# Side-chain changes in a nanobody designed against CbiT

The target is the CbiT subunit of precorrin-6Y C5,15-methyltransferase (decarboxylating) from Limosilactobacillus reuteri.

Target sequence: MRDDEFLRNKVPMTKSEVRAISIDKLELNDKNTFLDIGAGTGSISIQAAREFPNLNVTAIEMNNAGIDIIKQNINKFNLHNINLIKGIAPQDIPNQKYDAIFVGGSGAQLDGIVKFASTHLNVNGTIVLNFILFENAMQVEKLLTSAGFKEIEMVEVGVLRWHQLGKGHFFKPNNPTIIVNAKK

Starting nanobody, numbered sequentially along the chain: QVQLQESGGGLVQPGGSLRLSCAASGFTISNSIMSWVRQAPGEGREWVSVINVNTDITLYVDSVKGRFTIARDNVKNTLYLLMDSLKSDDTAVYYCAKVVDDDGIDDVVYWGQGTQVTVSS

Backbone model:
């Protein structure tokens, strides 16, 4: 999906290239349950729900602005497979097993989120986490290793997007995103 | 409030050098994409150089490659343009710009007041 297909407010959105790579690393084909932690604008949940109609998506977001824009996009795309929760991870996440977990924003609760994932992911379940800060990505790598996750990978994705400035264009060098993925 | 104040322009002979400065306030340049843009008499604005201050990735328009260098000082919150081997075609008002990060939909550009560079013999 293109970024301009989504209704927007001031809540930051995962860009299309990073979103596509993150969804690919979730390995959602033939999966039934997907949890999106810190859903923000909901772009990961919405694209996953649209691409995988049989997937049951749970999206958790604490901020009212995020909840509002996710609701608008769910209605825009006529989606029926997203359960949107206003709450704080991990405390407010439904106590069930999941086949895949995405983490877009953990705030200060990264340790608790990895612990939740270690106990609530099904065998061979996938986790994908996105970071801007290298220190947070390194912390999660250590947490995933200590929790016994396997196939831990990390990539940094830099996108240079064609941008008009004055009468000309350049490739705007946006901040890169670090993508960490692992399997239970 | 975002404010950008350029300085260091002036009259210089062809082949000469200048250093432009841009003092930023109301935000921290270390987290920003910053640019120098110029406007020659009777022309539209033309981007000259861009830096992602966080990654130090730099870009230059072809006409200034090898002659101009974009630089920064995070402690002084100041952007620089080091201009060498100046040509008459470099005569313009030079603007500092903050390009708002990341979103593709809310690209708001903040502009300074500009500083005049005149290259003439």
């Amino acid at each position: 999906m293109r970024d301009d297909e989504f209704l927007r407010n001031k809540v930051p959105m995962t860009k299309s290239e990073v979103r596509a790579i993150s969804i690919d690393k979730l390995e959602l084909n033939d999966k039934n349950t997907f949890l999106d932690i810190g859903a923000g604008t909901g772009s990961i949940s919405i694209q996953a729900a649209r691409e995988f109609p049989n997937l049951n998506v749970t999206a958790i977001e604490m901020n009212n602005a995020g909840i509002d824009i996710i609701k608008q996009n769910i209605n825009k795309f006529n989606l029926h497979n997203i359960n949107l929760i206003k709450g704080i991870a991990p405390q407010d996440i439904p106590n069930q097993k999941y086949d895949a977990i995405f983490v877009g924003g953990s705030g200060a609760q990264l340790d608790g989120i990895v612990k939740f994932a270690s106990t609530h992911l099904n065998v061979n379940g996938t986790i994908v986490l996105n970071f801007i800060l290298f220190e947070n990505a390194m912390q999660v790598e250590k947490l995933l290793t200590s929790a016994g996750f396997k196939e831990i990978e990390m990539v940094e994705v830099g996108v240079l997007r064609w941008h008009q400035l004055g009468k000309g264009h350049f490739f705007k060098p946006n901040n890169p995103t670090i993508i960490v993925n692992a399997k239970k | 409030q975002v404010q950008l104040q350029e300085s260091g322009g002036g009259l210089v002979q062809p082949g000469g050098s200048l250093r432009l400065s841009c003092a930023a306030s109301g935000f921290t340049i270390s987290n920003s994409i910053m640019s120098w843009v110029r406007q020659a008499p009777g022309e539209g604005r033309e981007w000259v150089s861009v830096i992602n201050v966080n990654t130090d990735i730099t870009l230059y328009v072809d006409s200034v490659k090898g002659r101009f260098t974009i630089a920064r000082d995070n402690v002084k919150n100041t952007l620089y343009l080091l201009m060498d081997s100046l040509k008459s075609d470099d005569t313009a008002v030079y603007y500092c710009a903050k390009v708002v990060d990341d979103d593709g939909i809310d690209d708001v550009v903040y502009w300074g007041q500009g500083t005049q560079v005149t290259v003439s013999s």

All structures and outcomes here come from computed predictions, not from measurements.

## Trial 1

With threonine 55 changed to tryptophan, predicted binding falls far behind that of the starting nanobody, our first reference. In CDR2, Thr55 rests against target Pro176, whereas the variant has no reliable pose. A bulky indole may not fit where the small threonine sits, and Thr55 stays.

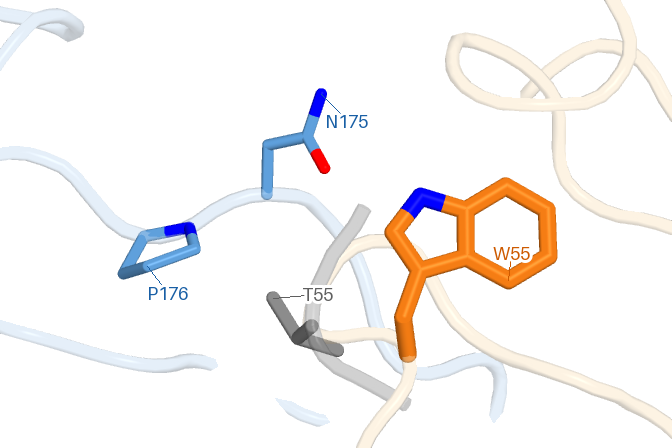
Threonine 55 to tryptophan, overlaid on the reference pose near target Asn175 and Pro176, with the old side chain gray, the new orange and target residues blue. Only one of the repeated predictions is pictured each time, with dashes for its possible hydrogen bonds; some don't hold up in repeat predictions, and the text doesn't count them.

## Trial 2

This trial pairs valine 100 to glutamine with isoleucine 105 to aspartate, which together help predicted binding. Both lie in CDR3. Val100 only grazes target Lys172, while Gln100 hydrogen-bonds to it through the nanobody's backbone. Ile105 leans on target Arg8, but Asp105 has no lasting partner.

The new bond may outweigh the lost packing, although neither change is tested alone. Both carry forward into the new reference.

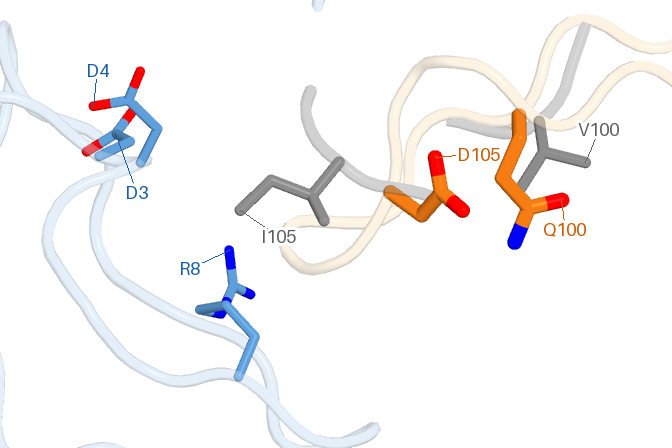
Valine 100 to glutamine and isoleucine 105 to aspartate, with target Asp3, Asp4 and Arg8.

## Trial 3

With asparagine 31 to aspartate and valine 50 to leucine, the nanobody is predicted to bind much more loosely than the reference. Asn31 in CDR1 only brushes target Asn175, while Val50 in CDR2 sits against target Phe170. The variant cannot be placed with confidence. The longer leucine might crowd the aromatic ring, but the new charge could also matter. Neither change is kept.

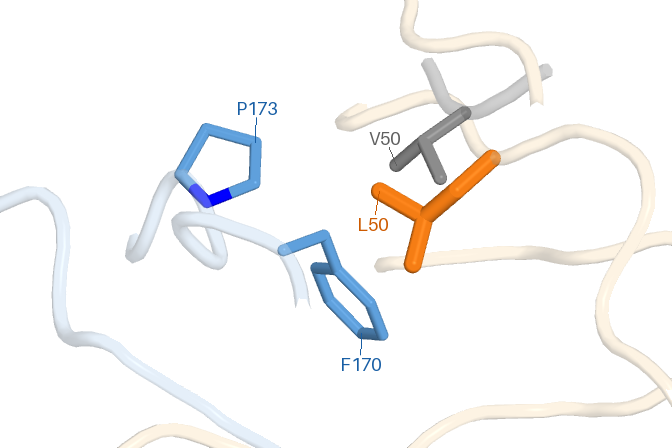
Valine 50 to leucine, beside target Phe170 and Pro173.

## Trial 4

In silico, aspartate 102 to phenylalanine with aspartate 103 to glycine should sharply lower affinity. In the reference's CDR3, Asp102 lightly touches target Lys15 and Asp103 lies against target Pro12. No dependable pose emerges for the variant. Removing acids near a lysine could weaken electrostatic attraction, and glycine could loosen the loop. Both aspartates stay.

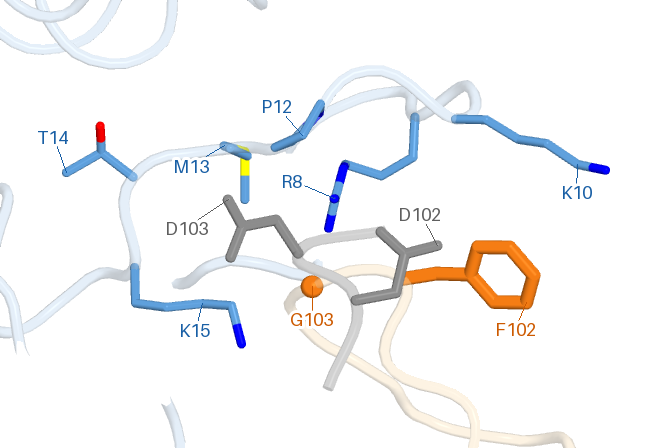
Aspartate 102 to phenylalanine and aspartate 103 to glycine, near target Arg8, Pro12 and Lys15.

## Trial 5

For the valine 50 to glutamate variant, predicted affinity is far lower than the reference's. Val50 offers target Phe170 a compact, nonpolar surface, and with glutamate the pose becomes uncertain. Burying a carboxylate against that ring would probably cost hydration with little in return. Val50 remains.

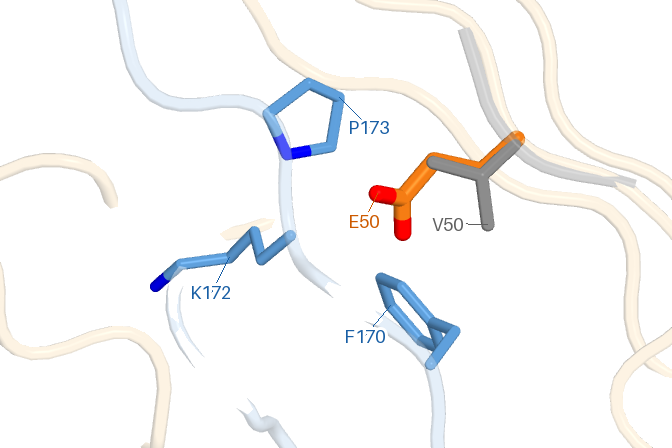
Valine 50 to glutamate, overlaid on the reference pose near target Phe170, Lys172 and Pro173.

## Trial 6

When asparagine 52 to isoleucine is introduced into the reference, modelled binding declines steeply. Asn52 in CDR2 nestles against target Pro173 and hydrogen-bonds to that residue's backbone and to target Asn175. Isoleucine's side chain cannot form such bonds, which may be why no convincing complex appears. The change is dropped.

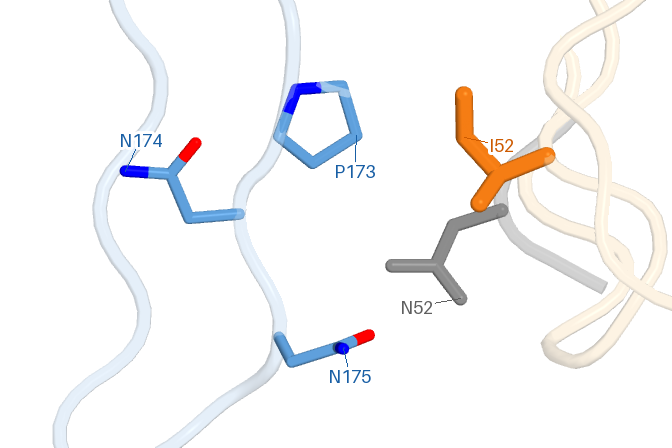
Asparagine 52 to isoleucine, with target Pro173, Asn174 and Asn175.

## Trial 7

Predicted binding by the isoleucine 33 to aspartate variant trails the reference by a wide margin. Ile33 in CDR1 lies against target Lys172, while Asp33 yields no trustworthy pose. An acid beside a lysine can look attractive, but much of lysine's side chain is hydrocarbon, and packing against that stretch may matter more here. Ile33 stays.

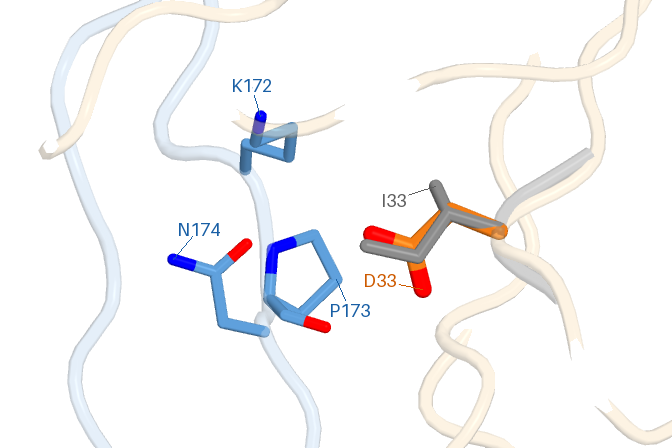
Isoleucine 33 to aspartate, overlaid on the reference pose near target Lys172, Pro173 and Asn174.

## Trial 8

This trial evaluates isoleucine 33 to leucine, which badly hurts predicted binding. Leucine matches isoleucine in size and hydrophobicity, yet the packing against target Lys172 gives way to an uncertain pose. Together with the aspartate result, this suggests that the site depends on isoleucine's beta-branched shape. The reference is unchanged.

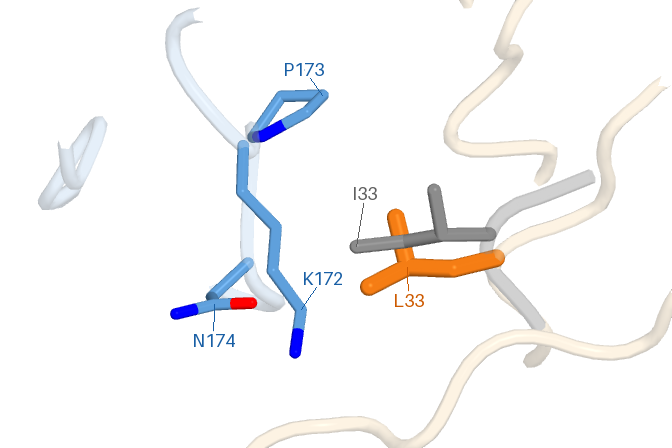
Isoleucine 33 to leucine, beside target Lys172, Pro173 and Asn174.

## Trial 9

With asparagine 52 changed to leucine, the nanobody is expected to bind far more loosely. Leucine roughly copies asparagine's outline but lacks the amide that bonds to target Pro173 and Asn175, and the variant has no clear placement. Both hydrophobic replacements thus point to a need for polar contacts, and Asn52 is retained.

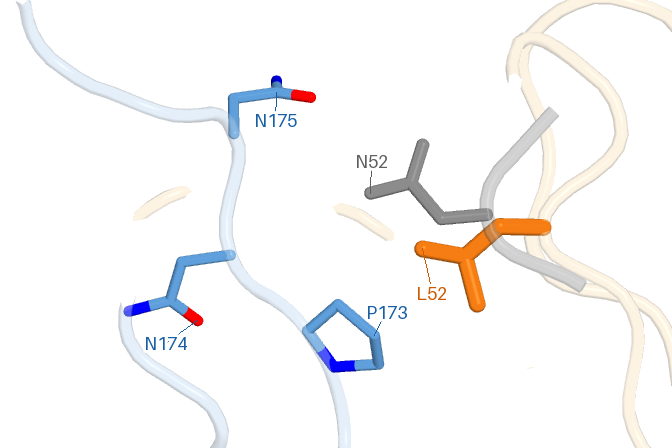
Asparagine 52 to leucine, with target Pro173, Asn174 and Asn175.

## Trial 10

In silico, valine 53 to proline with valine 99 to isoleucine should greatly lower affinity. Val53 in CDR2 has no persistent target contact, while Val99 in CDR3 meets target His163. The variant's pose is too uncertain to interpret. Proline could distort the backbone beside the nanobody's Asn52, or isoleucine could alter the packing, and this trial cannot separate the two. The pair is discarded.

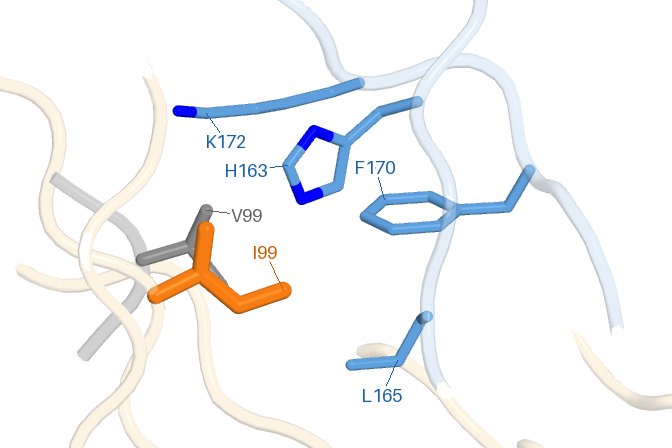
Valine 99 to isoleucine, among target His163, Leu165, Phe170 and Lys172.

## Trial 11

For the aspartate 106 to glycine variant, computed affinity is similar to the reference's. Neither residue at this CDR3 position holds a steady contact with the target, so the side chain appears to contribute little. The reference keeps Asp106.

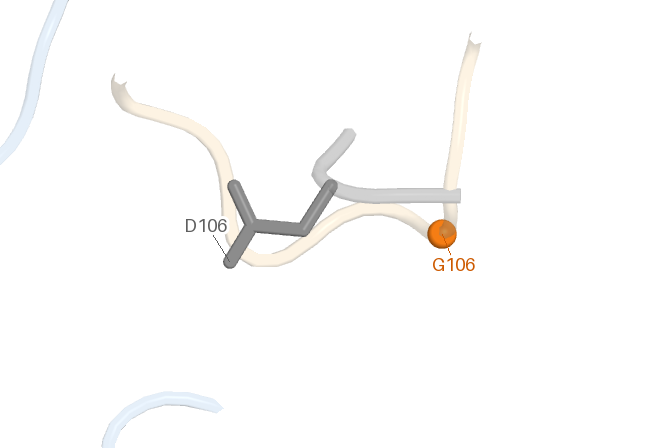
Aspartate 106 to glycine, with the reference overlaid on the variant's pose and no target residue near enough to draw.

## Trial 12

When valine 99 to glutamine and glycine 104 to glutamate enter the reference, predicted binding declines severely. Val99 packs against target His163, and Gly104 skims target Arg8 and Asn9. The variant finds no assured pose. Glutamine may be too polar for its site, or glutamate too long for this part of CDR3. Neither carries forward.

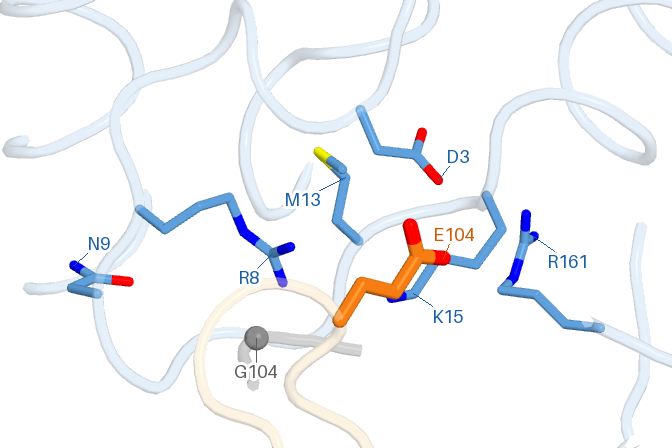
Glycine 104 to glutamate, overlaid on the reference pose near target Arg8, Asn9, Lys15 and Arg161.

## Trial 13

Modelled binding by the variant with valine 50 to tyrosine and aspartate 103 to glutamate lags far behind the reference. The original residues touch target Phe170 and Pro12, respectively, and their replacements cannot be reliably positioned. Tyrosine may be too large, consistent with position 50 needing a small nonpolar residue, but the longer acid could share responsibility. The reference stands.

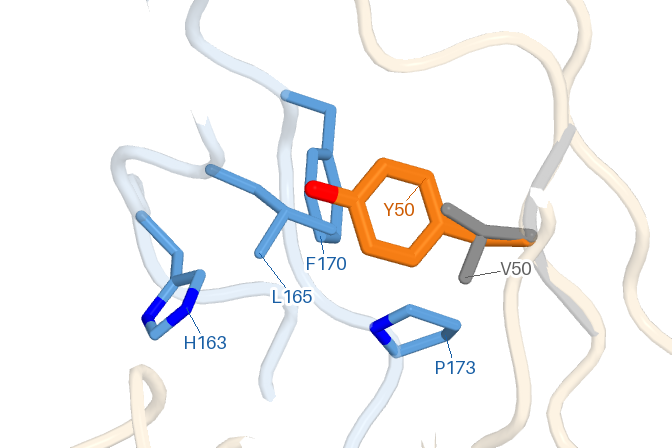
Valine 50 to tyrosine, overlaid on the reference pose near target His163, Leu165, Phe170 and Pro173.

## Trial 14

This trial evaluates valine 99 to isoleucine alone, which greatly helps predicted binding. Where Val99 meets target His163, Ile99 packs against target Leu165. Elsewhere, the nanobody's Val50 gains contact with target Pro173, Asp101 with target Asn174, and Asp102 with target Arg161.

The extra carbon may improve the hydrophobic fit and settle neighboring loops. The loss in trial 10 now points to Pro53, at least in combination with Ile99. This variant becomes the reference.

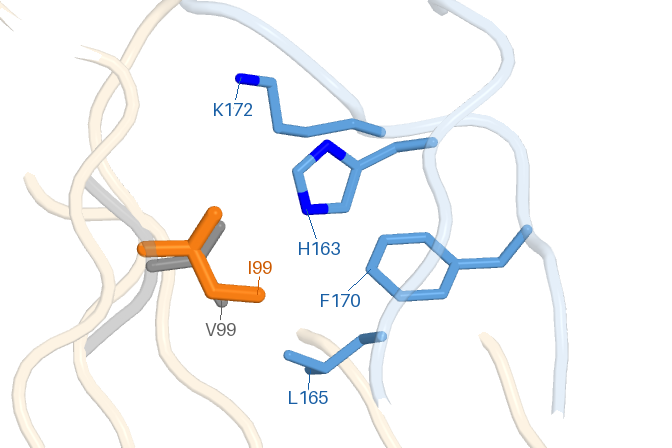
Valine 99 to isoleucine, with target His163, Leu165, Phe170 and Lys172.

## Trial 15

With glutamine 100 changed to leucine, the nanobody is predicted to bind more loosely. The bond from its backbone to target Lys172 survives. However, its Asp102 loses both packing and a backbone hydrogen bond to target Asn174, and its Gly104 loses a backbone bond to target Arg8. Glutamine may therefore help shape CDR3 for contacts farther along, and it stays.

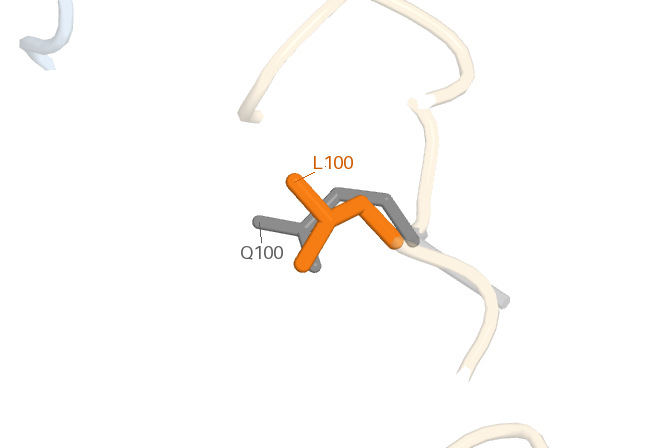
Glutamine 100 to leucine, with no target residue near enough to draw.

## Trial 16

In silico, asparagine 54 to lysine with glycine 104 to aspartate should raise affinity. In CDR2, Asn54 hydrogen-bonds to target Asn175, whereas the longer Lys54 bonds to the backbone of target Ile132. Asp104 preserves glycine's backbone bond to target Arg8.

The nanobody's Asp103 also gains a backbone bond to that arginine, and its Asp105 now touches target Asn9, although its Trp47 loses contact with target Leu165. Lysine's reach or a better seated CDR3 could explain the gain, and both changes are kept.

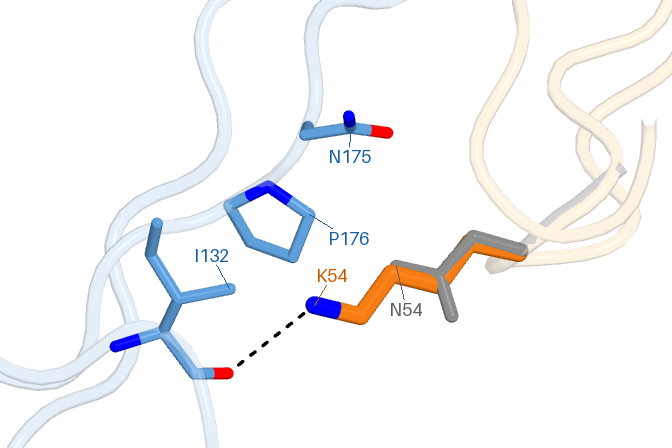
Asparagine 54 to lysine, near target Ile132, Asn175 and Pro176.

## What the predictions favor

The best design overall comes from trial 16 and is predicted to bind far better than the start. It carries Lys54, Ile99, Gln100, Asp104 and Asp105.

Final sequence: QVQLQESGGGLVQPGGSLRLSCAASGFTISNSIMSWVRQAPGEGREWVSVINVKTDITLYVDSVKGRFTIARDNVKNTLYLLMDSLKSDDTAVYYCAKIQDDDDDDDVVYWGQGTQVTVSS

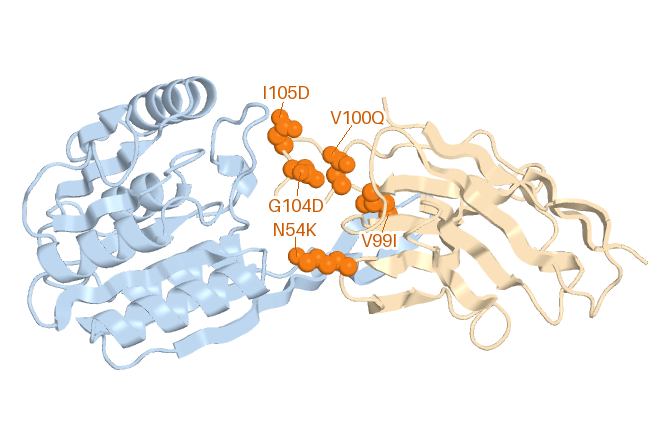
The final complex, with the target pale blue, the nanobody pale orange and side chains that differ from the start as orange spheres.

The predictions favor closely fitted hydrophobic side chains along the target's strands: Ile99 against target Leu165, Val50 against target Phe170 and Pro173, and Ile33 against target Lys172. The nanobody's framework extends this packing through Val37, Trp47 and Trp111, and its Glu43 forms a salt bridge with target Lys167, though no trial varies these residues.

Around that core, polar groups are favored. The nanobody's Asn52 bonds to the target from Pro173 to Asn175, and its Gln100 appears to support an acidic CDR3. There, Asp101 and Asp103 form salt bridges with target Lys15, and Asp102 with target Arg161 and Lys172. The nanobody's Lys54 and Asp104 are supported only as a pair, and Asp105 only alongside Gln100.

In the binder, the predictions argue against leucine or aspartate at 33, an acid at 50, hydrophobic replacements at 52, great bulk at 55 and leucine at 100. Paired changes also suggest avoiding proline at 53, larger residues at 50 and the joint loss of the acids at 102 and 103.